User: Which surface of the target does this nanobody cover? The target is a bacterial CoA-binding domain-containing protein.

Target sequence: MSKNKQTVAVLGASPKPQRYSNKAVNLLLEHGHHVIPVHPAIAEIGGLTVVASVAEIGMKVDTLTLYVSETLSNPLIGDILALNPGRVIFNPGTENPTLKSALEQQGISAEEACTLVLLNTGQF

Starting nanobody: EVQLVESGGGLVQTGDSLRLSCAASGSSSNFDNMAWFRQAPGKQRELVARVYSSGTIIYADFAKVRFTISRDTAKQTVYLQMSSLRPEDTAVYYCAVDYDWVLYWGQGTQVTVSS

Modelled complex:
Amino acid sequence: MSKNKQTVAVLGASPKPQRYSNKAVNLLLEHGHHVIPVHPAIAEIGGLTVVASVAEIGMKVDTLTLYVSETLSNPLIGDILALNPGRVIFNPGTENPTLKSALEQQGISAEEACTLVLLNTGQF
Amino acid sequence: EVQLVESGGGLVQTGDSLRLSCAASGSSSNFDNMAWFRQAPGKQRELVARVYSSGTIIYADFAKVRFTISRDTAKQTVYLQMSSLRPEDTAVYYCAVDYDWVLYWGQGTQVTVSS
């Protein structure tokens, strides 16, 4: 029985194979994680139902991995704090010092890392 | 600033039909999606139906047969046509829209279905 399987929300998920967020969804599934893709304009990615907003997620999330810029994540800080994930990963280009500070004040682990690298090296 | 006004709720009998409307204002742009949610007493808010700007429509399982979502783009209005209503459909119905990655909610309209 696998240990360390997580519920993972992917904010900024994409159906386009060339996008890192698409590769992340696929690799997370290959590793046996429960994946919740999040995007307001896309209904489905690879047979998975897409949730339009983090505010609509009604279950505990172990990891929220960000594939959106600071400009997009700033208005979402309140919703992300309310989600209360176990950890937030800032992928390259998604760094947000204001959000990171807010997460740390709530006791939520926040790290700047590449999700694909963490998965491929067994460090996810 | 986006503002949403729901209307059309009320008290009806089992088997009746009801049409909810939600008018959106405060934005000149198309919304990414428009949706109806409902919240029954003591329950979590749940999706009823959503229509995307692409025209794609998603329904919750309980809504697929009896409810129809539609929109009038010229009026920036989304509708929920409910038929064959049952007492378990009793809830506050909320309109929601996604604009520029932010989710906006209406104040809700009460639907009560009596036996």

Reply: It covers the target's loop from His39 to Ala43, a neighboring stretch around Ala52 and Glu56, and a largely hydrophobic patch including Leu11, Val68, Leu72 and Pro75. Every structure and binding outcome here is computed, not measured. Numbering runs sequentially along each chain, without an antibody numbering scheme.

User: In the binder's CDR1, Asp32 rests against target Pro40 and Ala41, and Asn33 hydrogen-bonds to the Pro40 backbone. If I introduce D32E+N33S, what happens to binding?

Reply: Predicted binding decreases, and the mutant has no reliable pose. Serine may be too short to keep the hydrogen bond, but the pair doesn't reveal which substitution is responsible. The starting design remains the current lead.

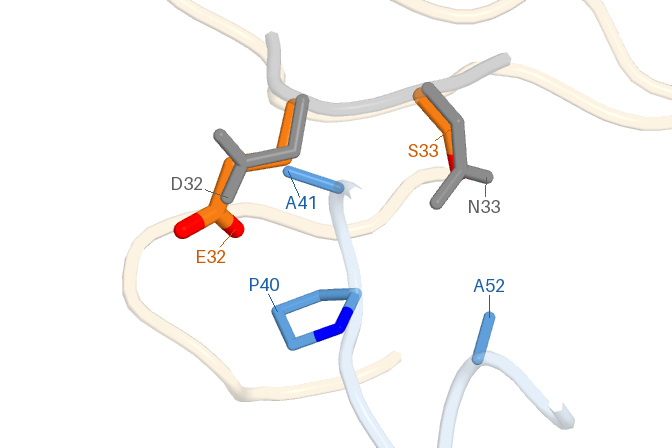
D32E+N33S near target Pro40, Ala41 and Ala52, with old side chains gray, new ones orange and target residues blue. Here and below, any dashes link polar atoms that lie close in one sampled model; some don't hold up in repeat predictions, and the text doesn't count them.

User: Arg50, in the binder's CDR2, touches target Ala52 and forms a salt bridge with Glu56. Does R50N leave binding intact?

Reply: No, it severely impairs predicted binding, leaving the placement uncertain. Asparagine is short and neutral, so it probably cannot replace that ion pair.

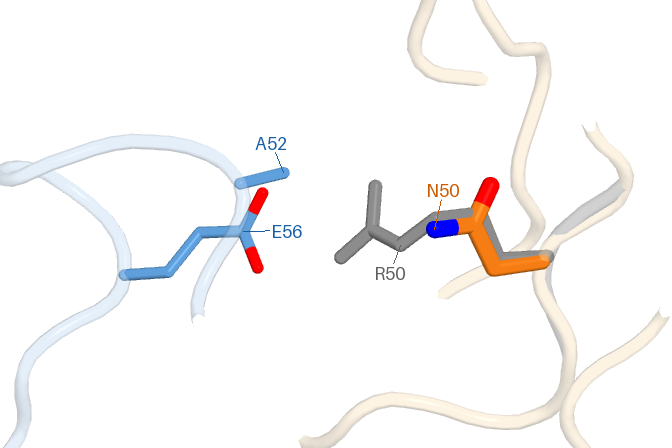
R50N overlaid on the lead's pose, with target Ala52 and Glu56.

User: In CDR3, binder Trp101 nestles among target Leu11, Gly12, His39, Pro40, Val68 and Leu72, while binder Leu103 grazes Ser53, Ala55 and Glu56. How should W101T+L103W rank against the current lead?

Reply: Far below it in predicted binding, with no dependable pose. Threonine would leave much of the tryptophan's space empty, though added bulk at 103 could also contribute.

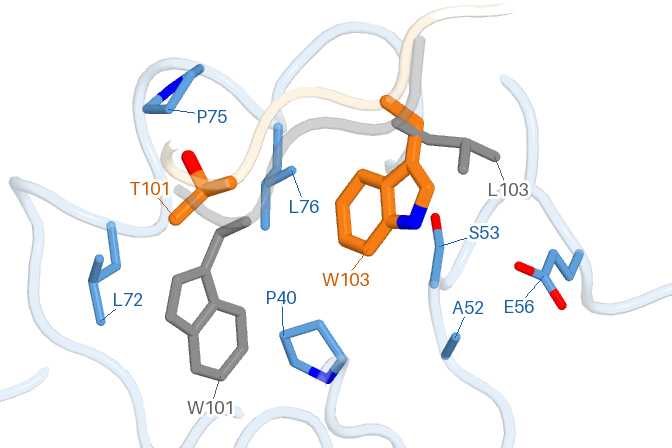
W101T+L103W overlaid on the lead's pose, with target residues including Pro40, Ser53, Glu56 and Leu72.

User: Binder Tyr52, in CDR2, lies along the target loop from Pro40 to Ala43. What happens with Y52K?

Reply: Predicted binding falls sharply, and no clear pose emerges. That nonpolar stretch likely suits a flat ring better than a flexible, charged chain.

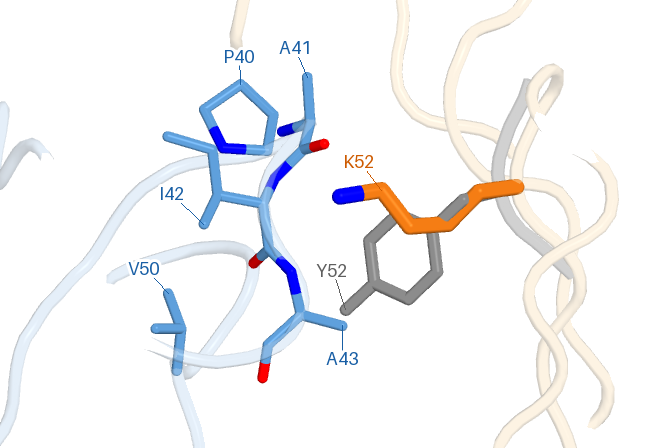
Y52K overlaid on the lead's pose, with target Pro40 through Ala43 and Val50.

User: Does binding survive N33R, which replaces the binder's hydrogen-bond partner for the target's Pro40 backbone?

Reply: No, the predicted loss is large and the pose unreliable. Arginine can donate hydrogen bonds, but is probably too long to reproduce this one.

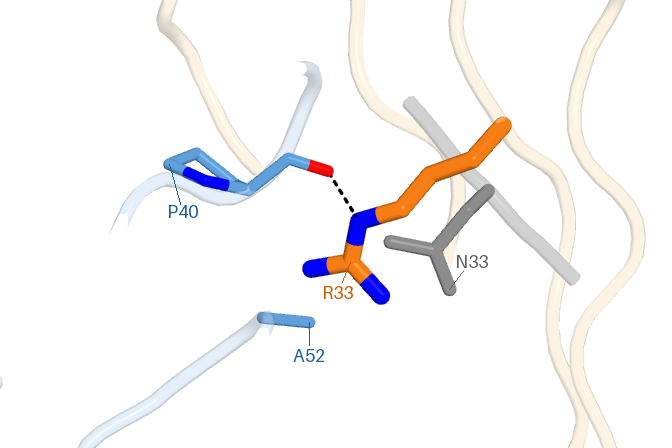
N33R beside target Pro40 and Ala52.

User: R50L+Y52F alters both the salt bridge to target Glu56 and the ring against the Pro40 loop. Where does it rank?

Reply: Far below the current lead in the predictions, without a trustworthy pose. Leucine cannot form the salt bridge, which may be explanation enough. The effect of removing the tyrosine hydroxyl remains unknown.

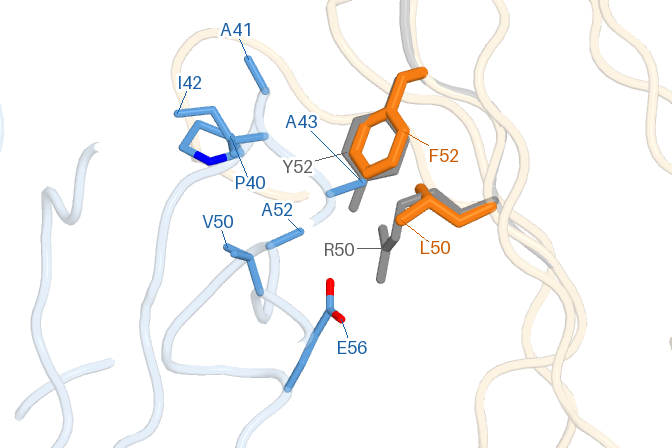
R50L+Y52F overlaid on the lead's pose, with target residues including Pro40 through Ala43, Ala52 and Glu56.

User: Suppose I introduce R50K, keeping a positive charge where the binder's arginine meets target Ala52 and Glu56. What happens?

Reply: Predicted binding drops steeply, and the pose is unresolved. Charge alone seems insufficient. Arginine's longer reach and flat guanidinium group, which can donate several hydrogen bonds, may both matter.

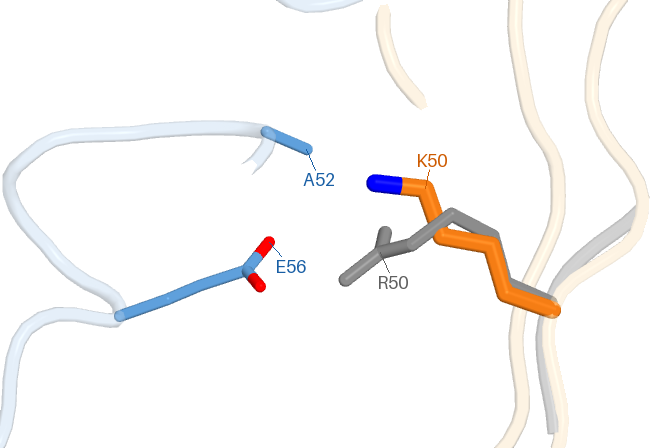
R50K overlaid on the lead's pose, with target Ala52 and Glu56.

User: In CDR3, binder Asp98 contacts target Pro40 and sits near the like-charged Glu56, while binder Val102 touches Pro75. Does D98S+V102F leave binding intact?

Reply: Yes, predicted binding is essentially untouched, and the lead stays the same. Ser98 only brushes target Ala52, Phe102 meets Pro75 and Leu76, and binder Trp101 also reaches Leu76. Charge relief and extra packing may be offset by the lost contact between position 98 and Pro40.

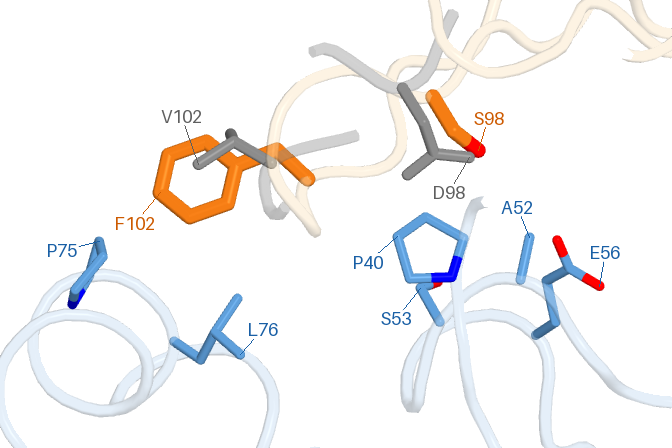
D98S+V102F with target Pro40, Ala52, Ser53, Glu56, Pro75 and Leu76.

User: Binder Ile58, in CDR2, just skims target Ala43, and Asp100, in CDR3, has no consistent target contact. How does I58L+D100F rank?

Reply: Above the current lead in predicted binding, so both substitutions carry forward. Leu58 lightly touches target Thr49, and Phe100 still has no stable partner. These contacts don't explain the gain, and the pair doesn't show which substitution produces it.

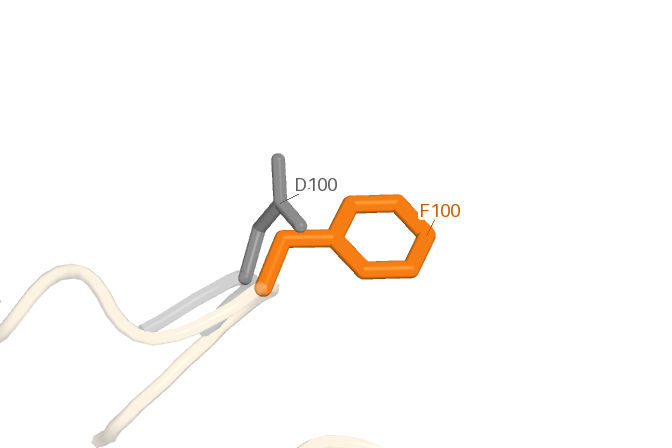
D100F, with no target residue close enough to be drawn.

User: On that new lead, what happens with W101L, at the binder tryptophan that sits among target Leu11, His39, Val68 and their neighbors?

Reply: Predicted binding decreases greatly, with no convincing pose. Leucine is hydrophobic, but probably too small to span the patch that the indole ring covers.

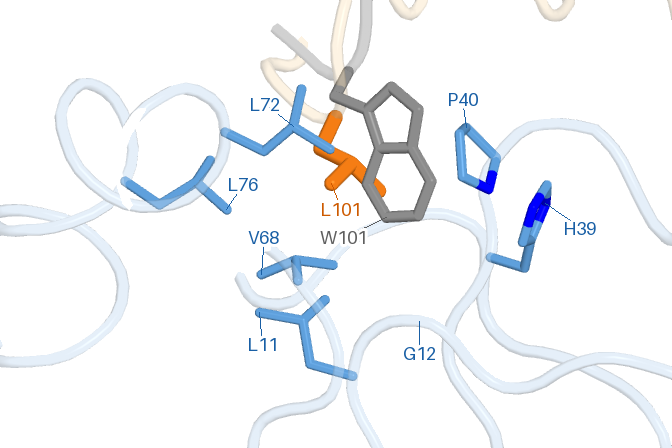
W101L with target Leu11, Gly12, His39, Pro40, Val68, Leu72 and Leu76.

User: Does W101M, putting a flexible side chain against that same target patch, preserve binding?

Reply: No, predicted binding is much weaker and the placement again doubtful. Together with leucine, this suggests that the site needs tryptophan's broad, rigid shape as well as its hydrophobicity.

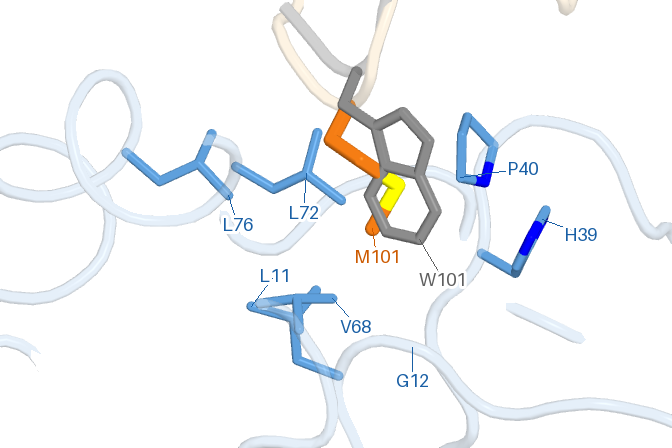
W101M with target Leu11, Gly12, His39, Pro40, Val68, Leu72 and Leu76.

User: In the current lead, binder Asp32 touches target Pro40, and Asn33 still bonds to its backbone. Where would D32V+N33Y rank?

Reply: Far lower in predicted binding, with no settled pose. A bulky tyrosine could disrupt the hydrogen bond, although valine's share of the loss cannot be separated out.

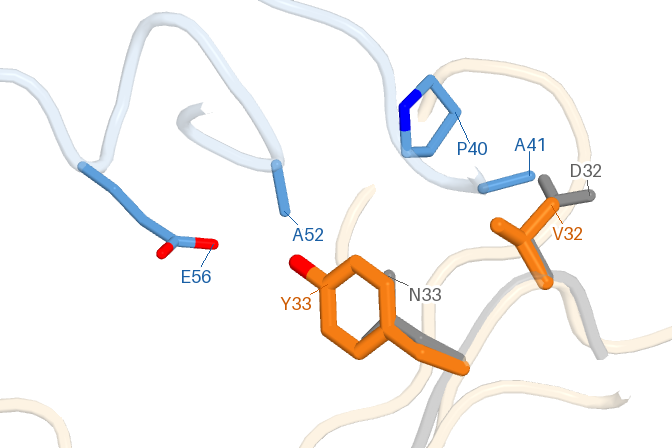
D32V+N33Y overlaid on the lead's pose, with target Pro40, Ala41, Ala52 and Glu56.

User: What if I introduce N33V alone, placing a similarly sized residue at that contact with the target's Pro40 backbone?

Reply: Predicted binding declines heavily, and the pose is uncertain. Valine's side chain cannot hydrogen-bond, so the asparagine's amide likely matters beyond the space it fills.

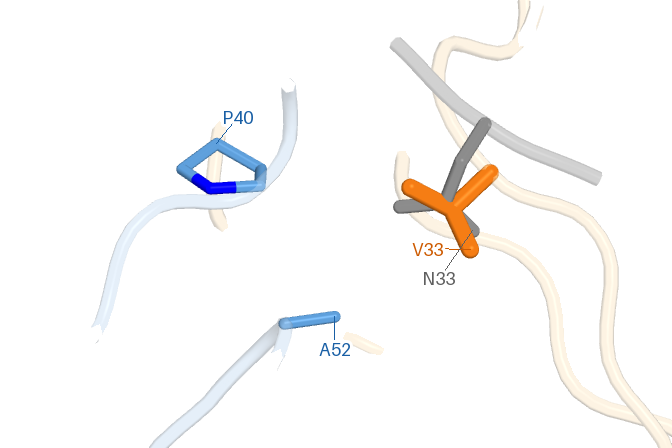
N33V beside target Pro40 and Ala52.

User: D32G+R50L removes the binder's aspartate beside target Pro40 and its arginine facing Ala52 and Glu56. Does binding hold?

Reply: No, it is predicted to suffer badly, and no credible pose remains. This fits the other losses at position 50, though glycine might also loosen CDR1.

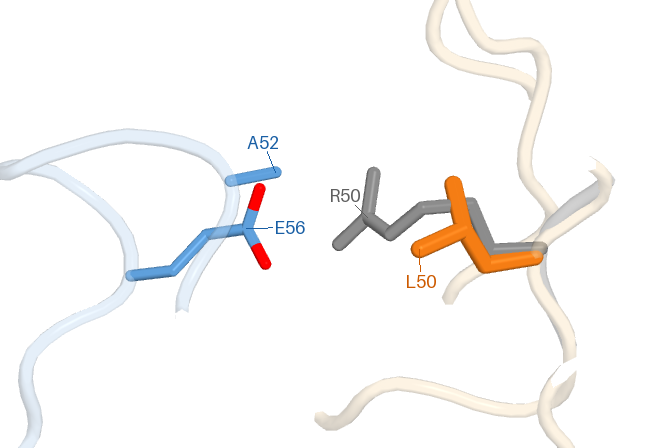
R50L overlaid on the lead's pose, with target Ala52 and Glu56.

User: Binder Arg50 still pairs with target Glu56. How does R50K rank now that the lead carries I58L+D100F?

Reply: Far below the lead in the predictions, again without a dependable pose. The new background doesn't rescue lysine, which supports a need for arginine's particular geometry.

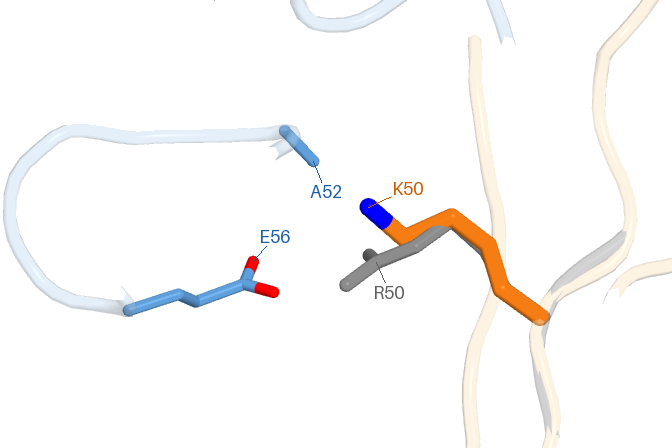
R50K overlaid on the current lead's pose, with target Ala52 and Glu56.

User: What happens with N33M+R50N, changing the binder's links to both the target's Pro40 backbone and Glu56?

Reply: Predicted binding drops a long way, and the mutant cannot be placed reliably. Both polar links are probably lost. R50N alone causes a large drop in the starting design, so this says little about methionine.

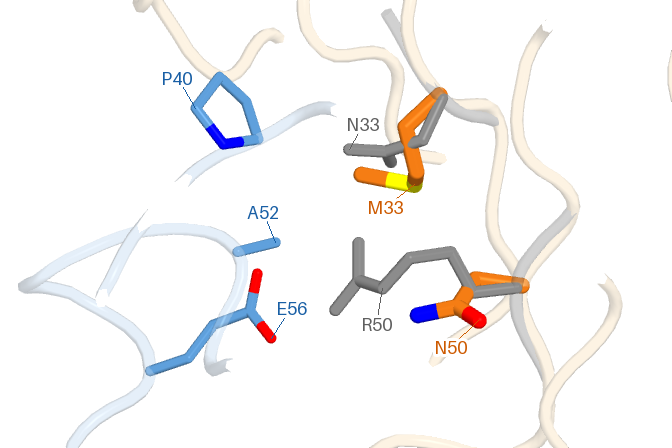
N33M+R50N overlaid on the lead's pose, with target Pro40, Ala52 and Glu56.

User: Does D32E by itself, lengthening the binder's acidic side chain against target Pro40, leave binding intact?

Reply: Yes, and predicted binding improves, making this the current lead. Glu32 touches both Pro40 and Ala41 of the target, so its extra methylene may help it lie along the loop. This also points to N33S as the likely problem in the first mutant, although the backgrounds differ.

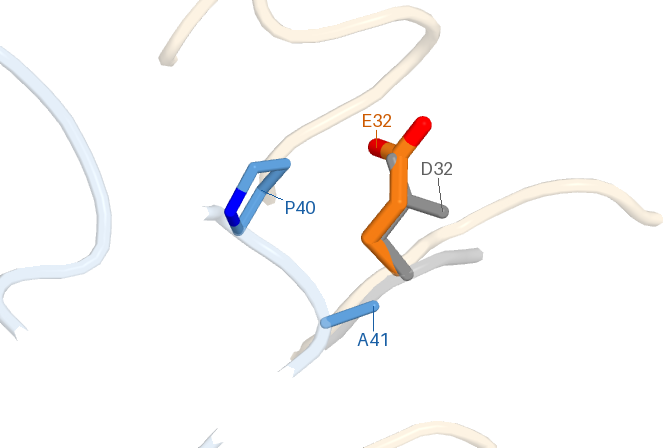
D32E beside target Pro40 and Ala41.

User: Binder Phe100 has no lasting contact with the target. Where does the reversion F100D rank?

Reply: About level with the current lead in predicted binding, so Phe100 stays. Asp100 makes only glancing contact with target Leu72. The position seems tolerant, which hints that I58L supplies the earlier gain, though that substitution is never tested alone.

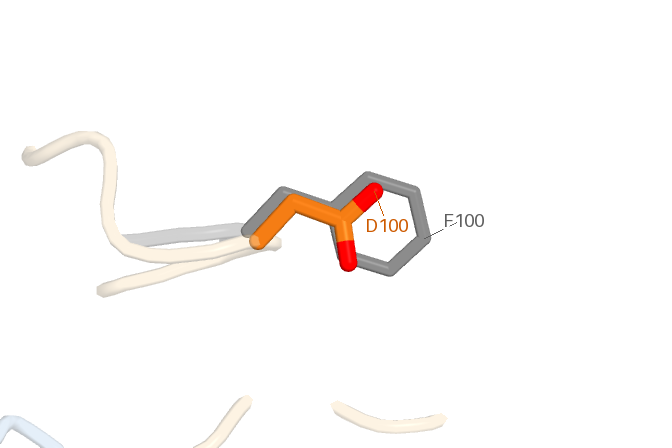
F100D, with no target residue near enough to be shown.

User: Binder Asp98 still touches target Pro40 and lies close to the negative Glu56. If I introduce D98N, what happens?

Reply: Predicted binding increases, and this mutant becomes the lead. Asn98 keeps the Pro40 contact, and binder Leu103 now settles against target Ser53. Asparagine probably relieves the repulsion while preserving aspartate's shape. The serine in D98S+V102F also removes the charge but loses Pro40, which may be why that mutant only draws level.

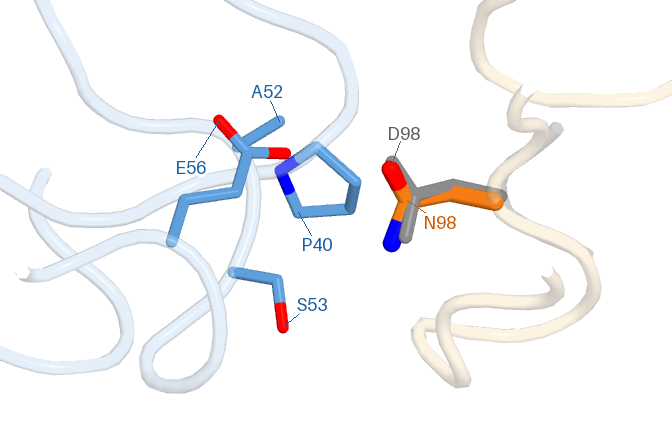
D98N with target Pro40, Ala52, Ser53 and Glu56.

User: Which design is best overall?

Reply: The one carrying D32E+I58L+D98N+D100F. Its predicted binding is far better than that of the starting design, and its interface is modelled with confidence.

Final sequence: EVQLVESGGGLVQTGDSLRLSCAASGSSSNFENMAWFRQAPGKQRELVARVYSSGTILYADFAKVRFTISRDTAKQTVYLQMSSLRPEDTAVYYCAVNYFWVLYWGQGTQVTVSS

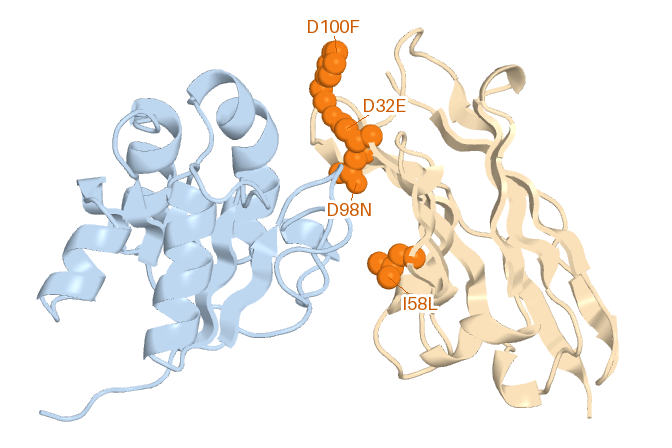
The whole final complex, with the target pale blue, the binder pale orange and side chains that differ from the start as orange spheres.

User: So what does this target want from a binder?

Reply: The predictions favor keeping Trp101 to span the target's patch around Leu11, Val68 and Leu72, Arg50 to pair with Glu56, Asn33 to hydrogen-bond to the Pro40 backbone, and Tyr52 to cover the loop from Pro40 to Ala43.

Around that core, they favor glutamate at binder position 32 and neutral asparagine at 98, both against target Pro40, and more tentatively leucine at 58. Position 100 accepts phenylalanine or aspartate, and 102 appears to have room for a larger hydrophobic residue near target Pro75. The binder's framework Phe37 also contacts target Glu56, but its importance is untested.

They disfavor smaller side chains at 101, lysine at 52, any tested replacement for Asn33 or Arg50, and a negative charge at 98 beside target Glu56. Even lysine for Arg50 fares poorly in the predictions, so matching charge is no substitute for matching shape.